Side-chain swaps in a minibinder against a subtilisin inhibitor-like protein

The target was a subtilisin inhibitor-like protein from Pseudonocardiaceae, possibly a single domain of it. Its site was mostly loop, offering backbone groups and hydrophobic side chains, with a stretch of helix alongside.

Target sequence: MPMFAATSLAACAAAALCTGPAVTPESSILLSLTDSRGETRSVQLMCDPTLGNHPQADSACSALEQVDGDFTRLPVKDQTCTMIHSPVRASAQGHWRGSPVEFTTEYPNRCLADAHSNSVFAF

Starting minibinder, 84 residues: NEVEEYKKKFGKSFFDSREDYIEFNDEFFKEYGEEKQEKFFEEYHKENGLDEEDEDYEEAEMIVAFMKAEEFLKKFKERKKAEQ

This is the structural model for those sequences.
């Protein structure tokens, strides 16, 4: 019976029963936005390979790759925004190519969170 | 419409540098935070007879914020010119 399960199946539903190899991204970062009402949105961004539930995961990984995971150096998009102050607190926690990442900042509104992070905080 | 015309004035490309664009936004929102913005929103709504049921209530807040930002931008650019 040459019945081999694929050796890289990440389809196991129960973590306690899956001991096989899984794809391990070089980088994995939990990104969060908390609005002034205290409501938090979070996405997991994984890079190399691109995985997770960030709505623009490939673009976000590319932006971070350009700056070697340094959130303070993310390029700014030329995006037009309202001037209404509706602050959001942004955080990133995890690792980038094995190095720990802990970043937090506050943006004046969600539009500027998007523009000033090159869409890394656009979710 | 009027909101879209205002937005163009505050994009990154309207500034001489990325640093000026970031500095302007940091300074503007430090001066005009939520509490101050709520005050001039209330004043504008009263002056224009707008209440929460009017279609333009929220658009008026965007317009007022842009008007304040335009005044602030003028002073910001004058200061930057003097620093050159």
């Amino acid at each position: 019976m040459p019945m081999f399960a694929a050796t890289s199946l990440a389809a196991c539903a129960a973590a306690a029963l899956c001991t096989g190899p899984a794809v391990t991204p070089e980088s994995s970062i939990l990104l969060s936005l908390t609005d002034s009402r205290g409501e938090t949105r979070s996405v997991q961004l994984m890079c190399d390979p691109t995985l997770g539930n960030h709505p623009q995961a490939d673009s976000a990984c590319s932006a971070l790759e350009q700056v070697d995971g340094d959130f303070t150096r993310l390029p700014v998009k030329d995006q037009t925004c309202t001037m209404i102050h509706s602050p959001v607190r942004a955080s990133a926690q995890g690792h980038w190519r094995g190095s720990p990442v802990e970043f937090t900042t506050e943006y004046p509104n969600r539009c500027l969170a998007d523009a000033h992070s090159n869409s890394v905080f656009a979710f | 419409n009027e909101v879209e015309e205002y937005k163009k004035k505050f994009g990154k490309s309207f500034f001489d540098s990325r640093e000026d664009y970031i500095e302007f936004n940091d300074e503007f929102f430090k001066e005009y935070g939520e509490e101050k913005q709520e005050k001039f929103f209330e004043e504008y709504h009263k002056e224009n007879g707008l209440d929460e049921e009017d279609e333009d209530y929220e658009e008026a807040e965007m317009i007022v914020a842009f008007m304040k930002a335009e005044e602030f931008l003028k002073k910001f650019k004058e200061r930057k010119k003097a620093e050159q």

Every effect on binding was estimated by computing a structure of the complex and assessing its interface, so neither structures nor outcomes were measured.

In the starting model, binder F10, F28, F29, A65, F66 and A69 surrounded target M83. Binder E34 and Q37 met the target loop around H85, while binder K12 and S13 lay against target D78. Each mutant was made from, and compared with, the best design so far, the incumbent.

1. N25L, in binder helix 2, gave a predicted gain. The asparagine had only grazed target M83 and L112, whereas leucine settled against M83, and its nonpolar side chain probably suited the methionine better than an amide did. Neighbouring contacts shifted too: binder K7 gained a backbone hydrogen bond to target T80, and binder F10 came off M83. This mutant became the incumbent.

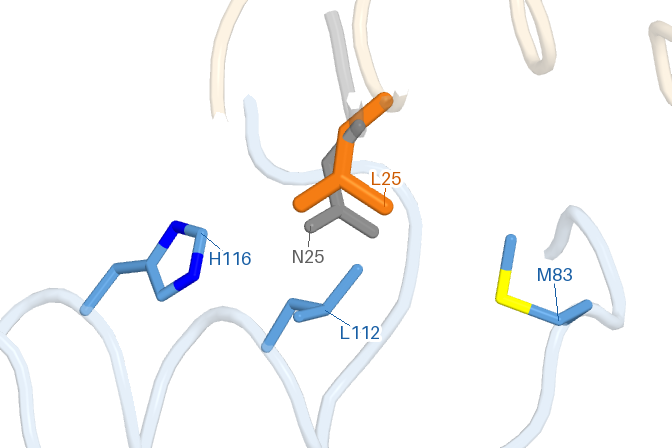
N25L is shown with the old side chain in gray, the new one in orange, and target M83, L112 and H116 in blue. These views use one predicted model apiece and draw its polar contacts as dashes; the description keeps to bonds found in a majority of the models.

2. K12F, in the loop after binder helix 1, left predicted binding about the same. Lysine had rested on target V76 and hydrogen-bonded to its backbone, while its own backbone bonded to target D78. Phenylalanine merely brushed D78. The contacts did not explain why these losses cost so little, and the swap was not kept.

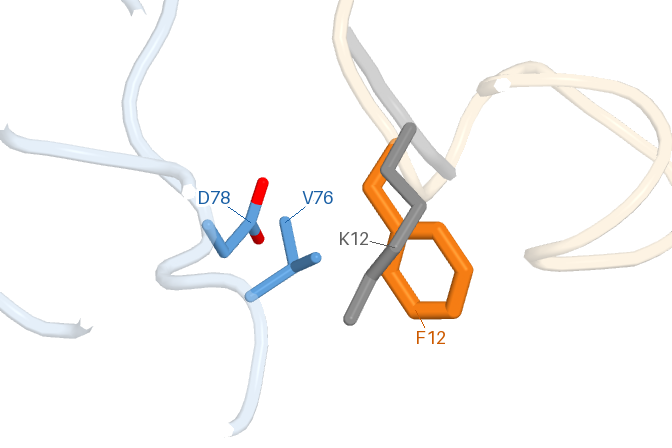
K12F is shown beside target V76 and D78.

3. G11N, in the same binder loop, made no appreciable difference to the prediction. Glycine had scarcely reached target D78 and T80, and asparagine added a hydrogen bond to D78. Binder S13 lost a bond to that same aspartate, however, so one donor may simply have replaced another. The incumbent stayed.

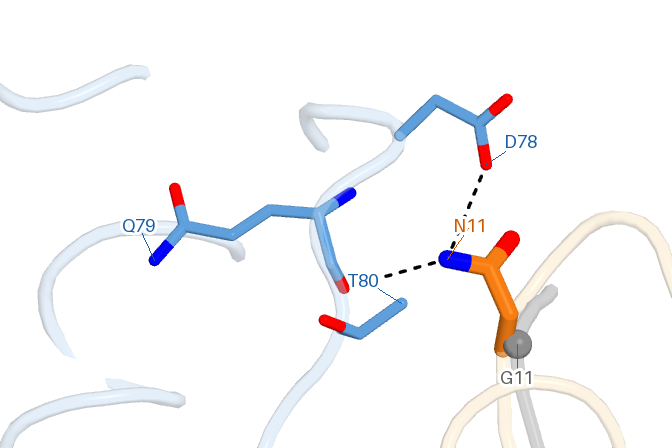
G11N appears with target D78, Q79 and T80.

4. Q37E, in binder helix 3, brought a large predicted loss. Glutamine had hydrogen-bonded to the backbone of target M83 and H85 while lying against I84 and H85. The mutant could not be placed reliably on the target, so its contacts were unknown. A plausible cause was that glutamate, despite its similar shape, cannot donate a hydrogen bond to a backbone carbonyl. Glutamine was retained.

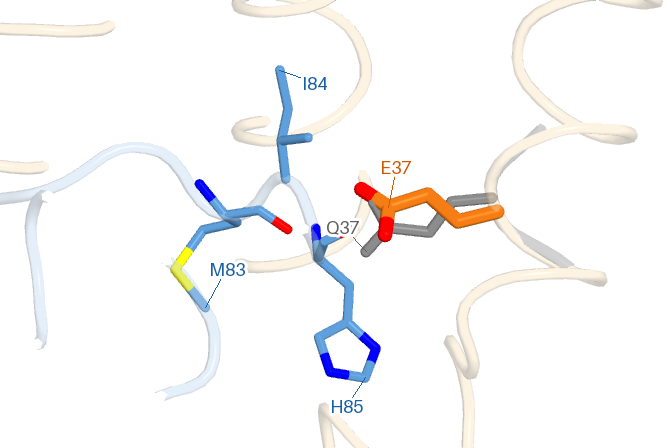
Q37E is overlaid on the earlier design's pose, with target M83, I84 and H85.

5. With Q37L, the binder was predicted to bind far more weakly. No trustworthy arrangement of the complex emerged here either. Leucine could in principle cover target I84, but its side chain cannot hydrogen-bond, which suggested that hydrophobic bulk was no substitute for the amide. The swap was dropped.

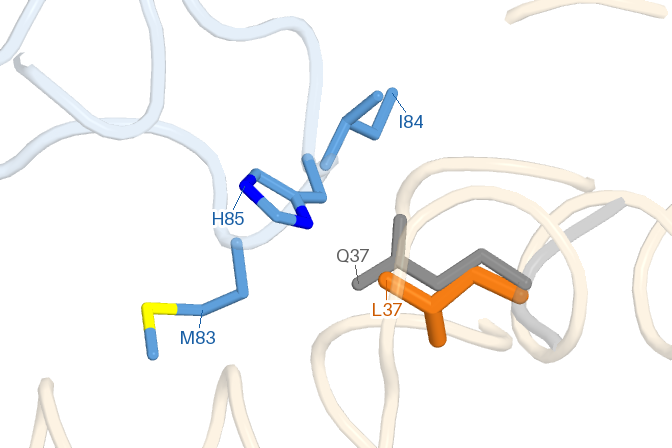
Q37L is superimposed on the earlier design's pose, near target M83, I84 and H85.

6. E61Y, in binder helix 4, produced a large predicted loss. Tyrosine pressed against target I84, which glutamate had hardly touched, and binder F10 regained target M83. But binder Q37 lost its hydrogen bond to the M83 backbone, binder K7 its bond to target T80, and binder E34 its contact with target P87. The bulky ring may have nudged the target loop out of register. The incumbent stood.

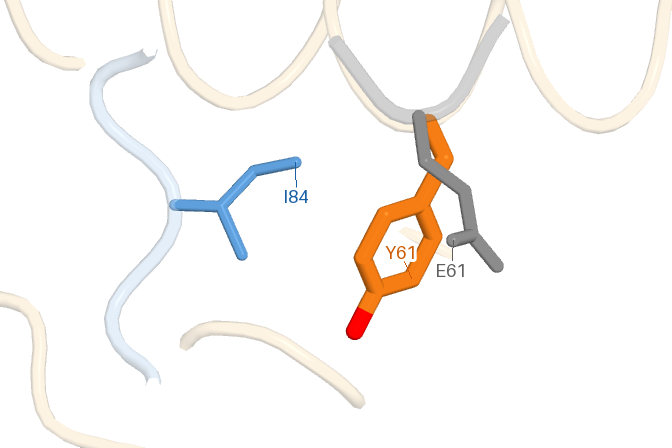
E61Y is drawn next to target I84.

7. The M62E mutant, also altered in helix 4, was predicted to bind more tightly. Methionine had leaned on target T82 and I84. Glutamate kept the I84 contact and hydrogen-bonded to T82, whose hydroxyl probably made a good partner for a carboxylate. Binder F10 also returned to target M83, although binder K7 lost its backbone bond to target T80. The new incumbent carried N25L and M62E.

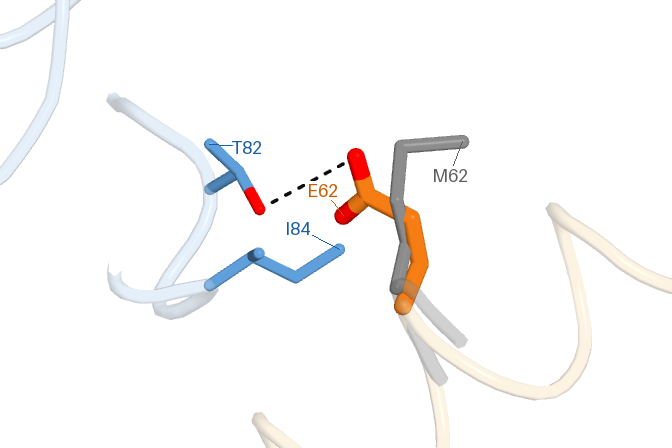
M62E is shown with target T82 and I84.

8. Y32Q, in the loop before binder helix 3, and Q37L together gave a large predicted loss. Tyrosine had only skimmed target H85, whereas glutamine 37 had bonded to the target backbone. The modelled placement was too uncertain to reveal new contacts. Since Q37L had already been damaging alone, it could have accounted for the result, leaving the effect of Y32Q unknown. Neither swap was kept.

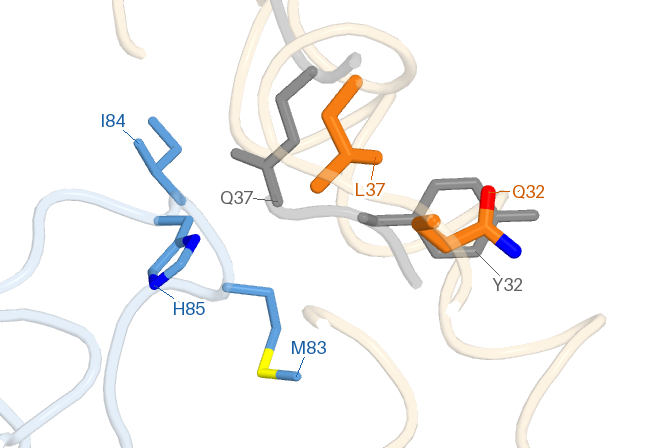
Y32Q and Q37L are laid onto the earlier design's pose, with target M83, I84 and H85.

9. After D54S, in a binder loop, predicted binding was essentially unchanged. Neither aspartate nor serine made lasting contact with the target, so the charge removed was presumably too remote to matter. The incumbent kept its aspartate.

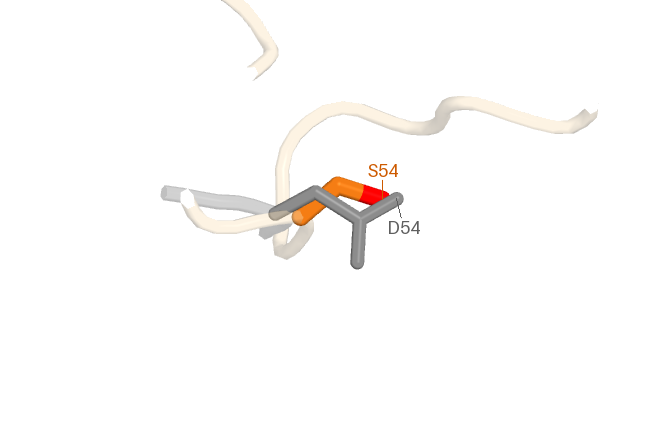
D54S is shown with no target residue near enough to draw.

10. E62D, in binder helix 4, came out about level in predicted binding. The shorter aspartate gave up the contact with target I84 but still hydrogen-bonded to target T82. That suggested the polar interaction mattered more here than the packing. Glutamate stayed in place.

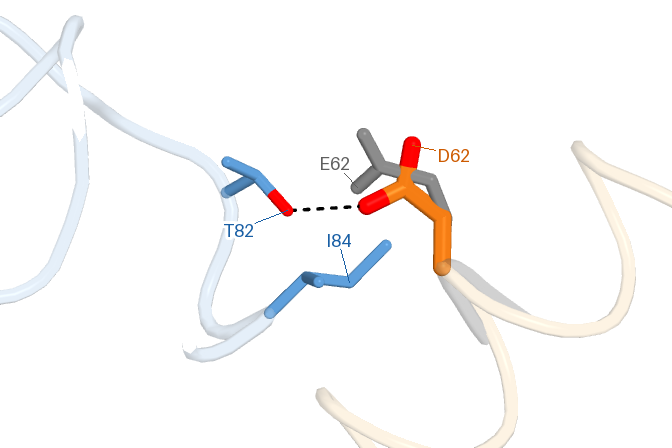
E62D appears beside target T82 and I84.

11. Q37E, now made in the incumbent carrying M62E, gave a predicted loss. This time the complex could be examined: glutamate still lay against target I84 and H85 and bonded to the H85 backbone, but the bond to the target M83 backbone was gone. This fitted the idea that M83 needed a donor. Binder E34 also lost its hydrogen bonds to target S36 and H85, and the swap was discarded.

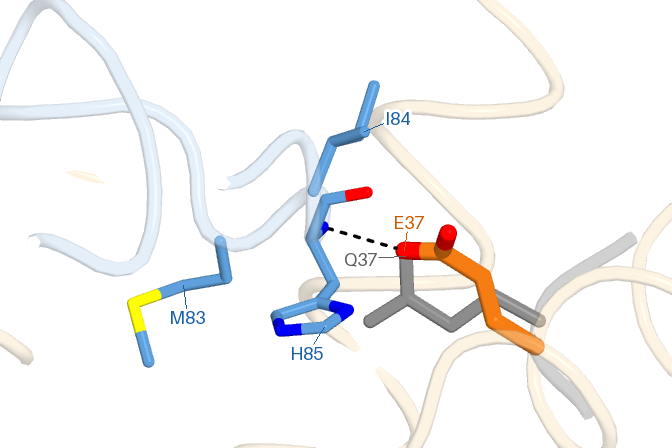
Q37E is drawn with target M83, I84 and H85.

12. S13P, in the loop after binder helix 1, led to a large predicted loss. Serine had hydrogen-bonded to target D78 through both backbone and side chain, while proline held no stable contact. Proline lacks the hydroxyl and the backbone NH, and its ring may also have reshaped the loop. Further away, binder Y21 lost its bond to target H116, and binder E34 its bond to target S36. Serine was retained.

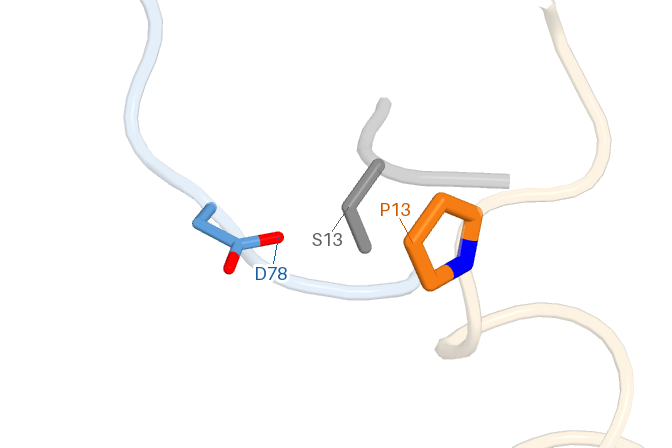
S13P is shown next to target D78.

13. The E62S mutant was predicted to bind more weakly. Glutamate had bonded to target T82 and rested on I84, but serine made only glancing contact with either. Although it can hydrogen-bond, it was probably too short to span the gap from helix 4 that both acidic side chains had bridged. The incumbent was unchanged.

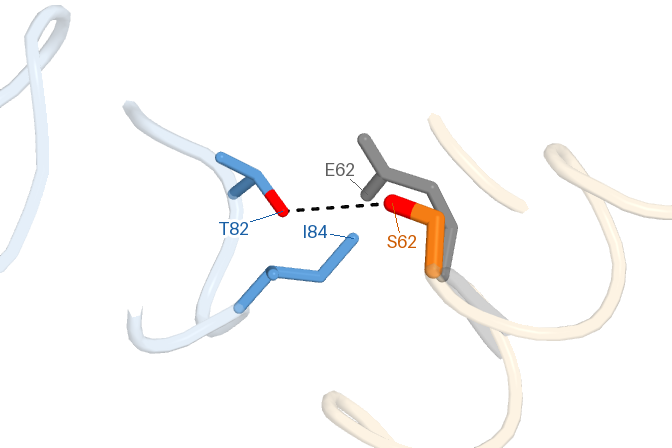
E62S is drawn alongside target T82 and I84.

14. Q37L, tried alone in the incumbent carrying M62E, caused a large predicted loss. Leucine kept no persistent contact with the target, forfeiting both glutamine's backbone bonds and its packing against target I84 and H85. Binder F10 also left target M83. The hydrogen bonds may have been what held position 37 close enough to pack at all. Glutamine again stayed.

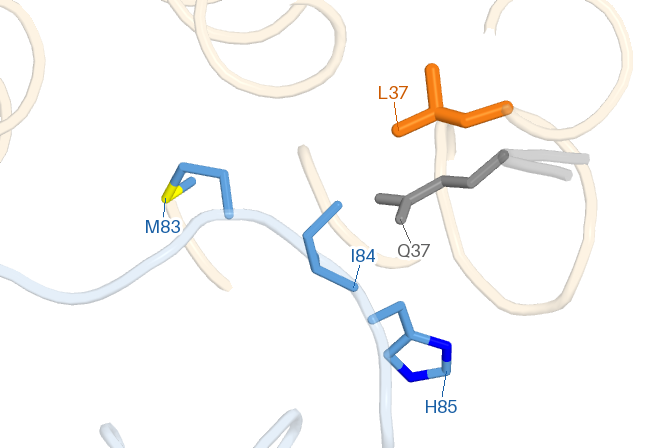
Q37L appears with target M83, I84 and H85.

15. K12L, in the loop after binder helix 1, and E34P, in helix 3, together yielded a predicted gain. Leucine gave up lysine's contacts with target V76 but kept the backbone bond and packing at target D78. Proline exchanged glutamate's hydrogen bonds to target S36 and H85 for packing against H85 and P87. The backbones of binder F29 and Y32 now bonded to H85, and binder K7 reached target C81. A closer fit around H85 may have helped, but neither swap was tested alone, so neither could take the credit. Both entered the incumbent.

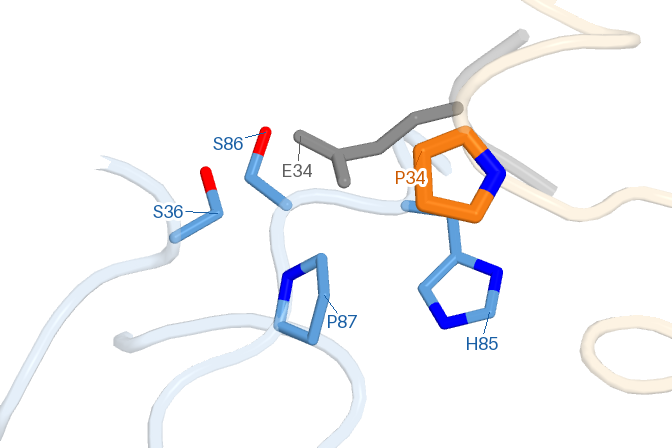
E34P is shown with target S36, H85, S86 and P87.

16. P34Q, in binder helix 3, was predicted to bind about as tightly as the incumbent. Glutamine still lay against target H85 and P87, and its backbone bonded to H85, while binder F29 and Y32 lost their bonds to that histidine. Binder L25 also picked up target L112. These exchanges apparently balanced, suggesting that the proline ring itself was not essential. The swap was not adopted.

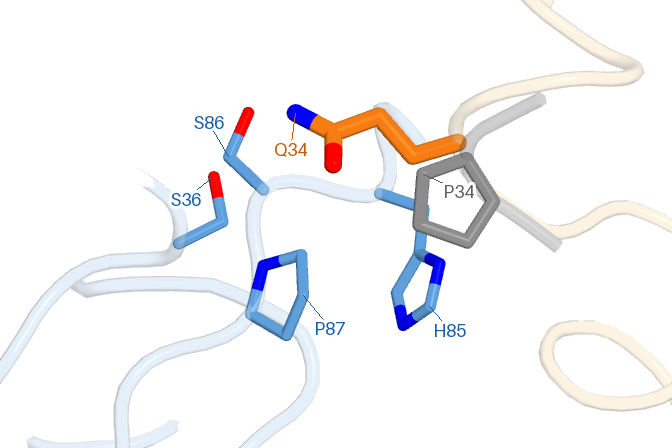
P34Q is drawn beside target S36, H85, S86 and P87.

The best design overall was mutant 15, carrying K12L, N25L, E34P and M62E. It showed a large predicted gain over the starting design, and its interface was modelled with confidence.

Final sequence: NEVEEYKKKFGLSFFDSREDYIEFLDEFFKEYGPEKQEKFFEEYHKENGLDEEDEDYEEAEEIVAFMKAEEFLKKFKERKKAEQ

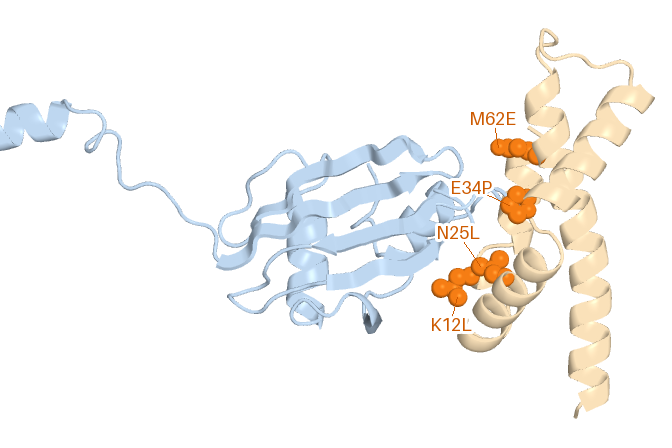
The whole final complex is shown with the target in pale blue, the binder in pale orange, and the side chains changed by K12L, N25L, E34P and M62E as orange spheres.

So what did this target want from a binder? The predictions favored a hydrophobic pocket around target M83, lined by binder F10, F24, L25, F28, F29, A65, F66 and A69. Of these, only position 25 was varied, and leucine was preferred to asparagine. Beside the pocket, they favored glutamine at binder position 37, whose amide could both donate and accept hydrogen bonds along the target backbone.

At binder position 62, facing target T82, either acidic side chain did well, although the hydrogen bond to T82 was not evident in the final model. At binder position 34, proline and glutamine served about equally against target H85 and P87. Binder S13 was preferred to proline, though its bonds to target D78 were likewise not seen in the final model, so loop shape may have mattered too.

The predictions argued against glutamate or leucine at binder position 37, proline at 13, tyrosine at 61 and a short serine at 62. Overall, they favored nonpolar side chains around the target's methionine, with polar partners kept within reach of the backbone beside it.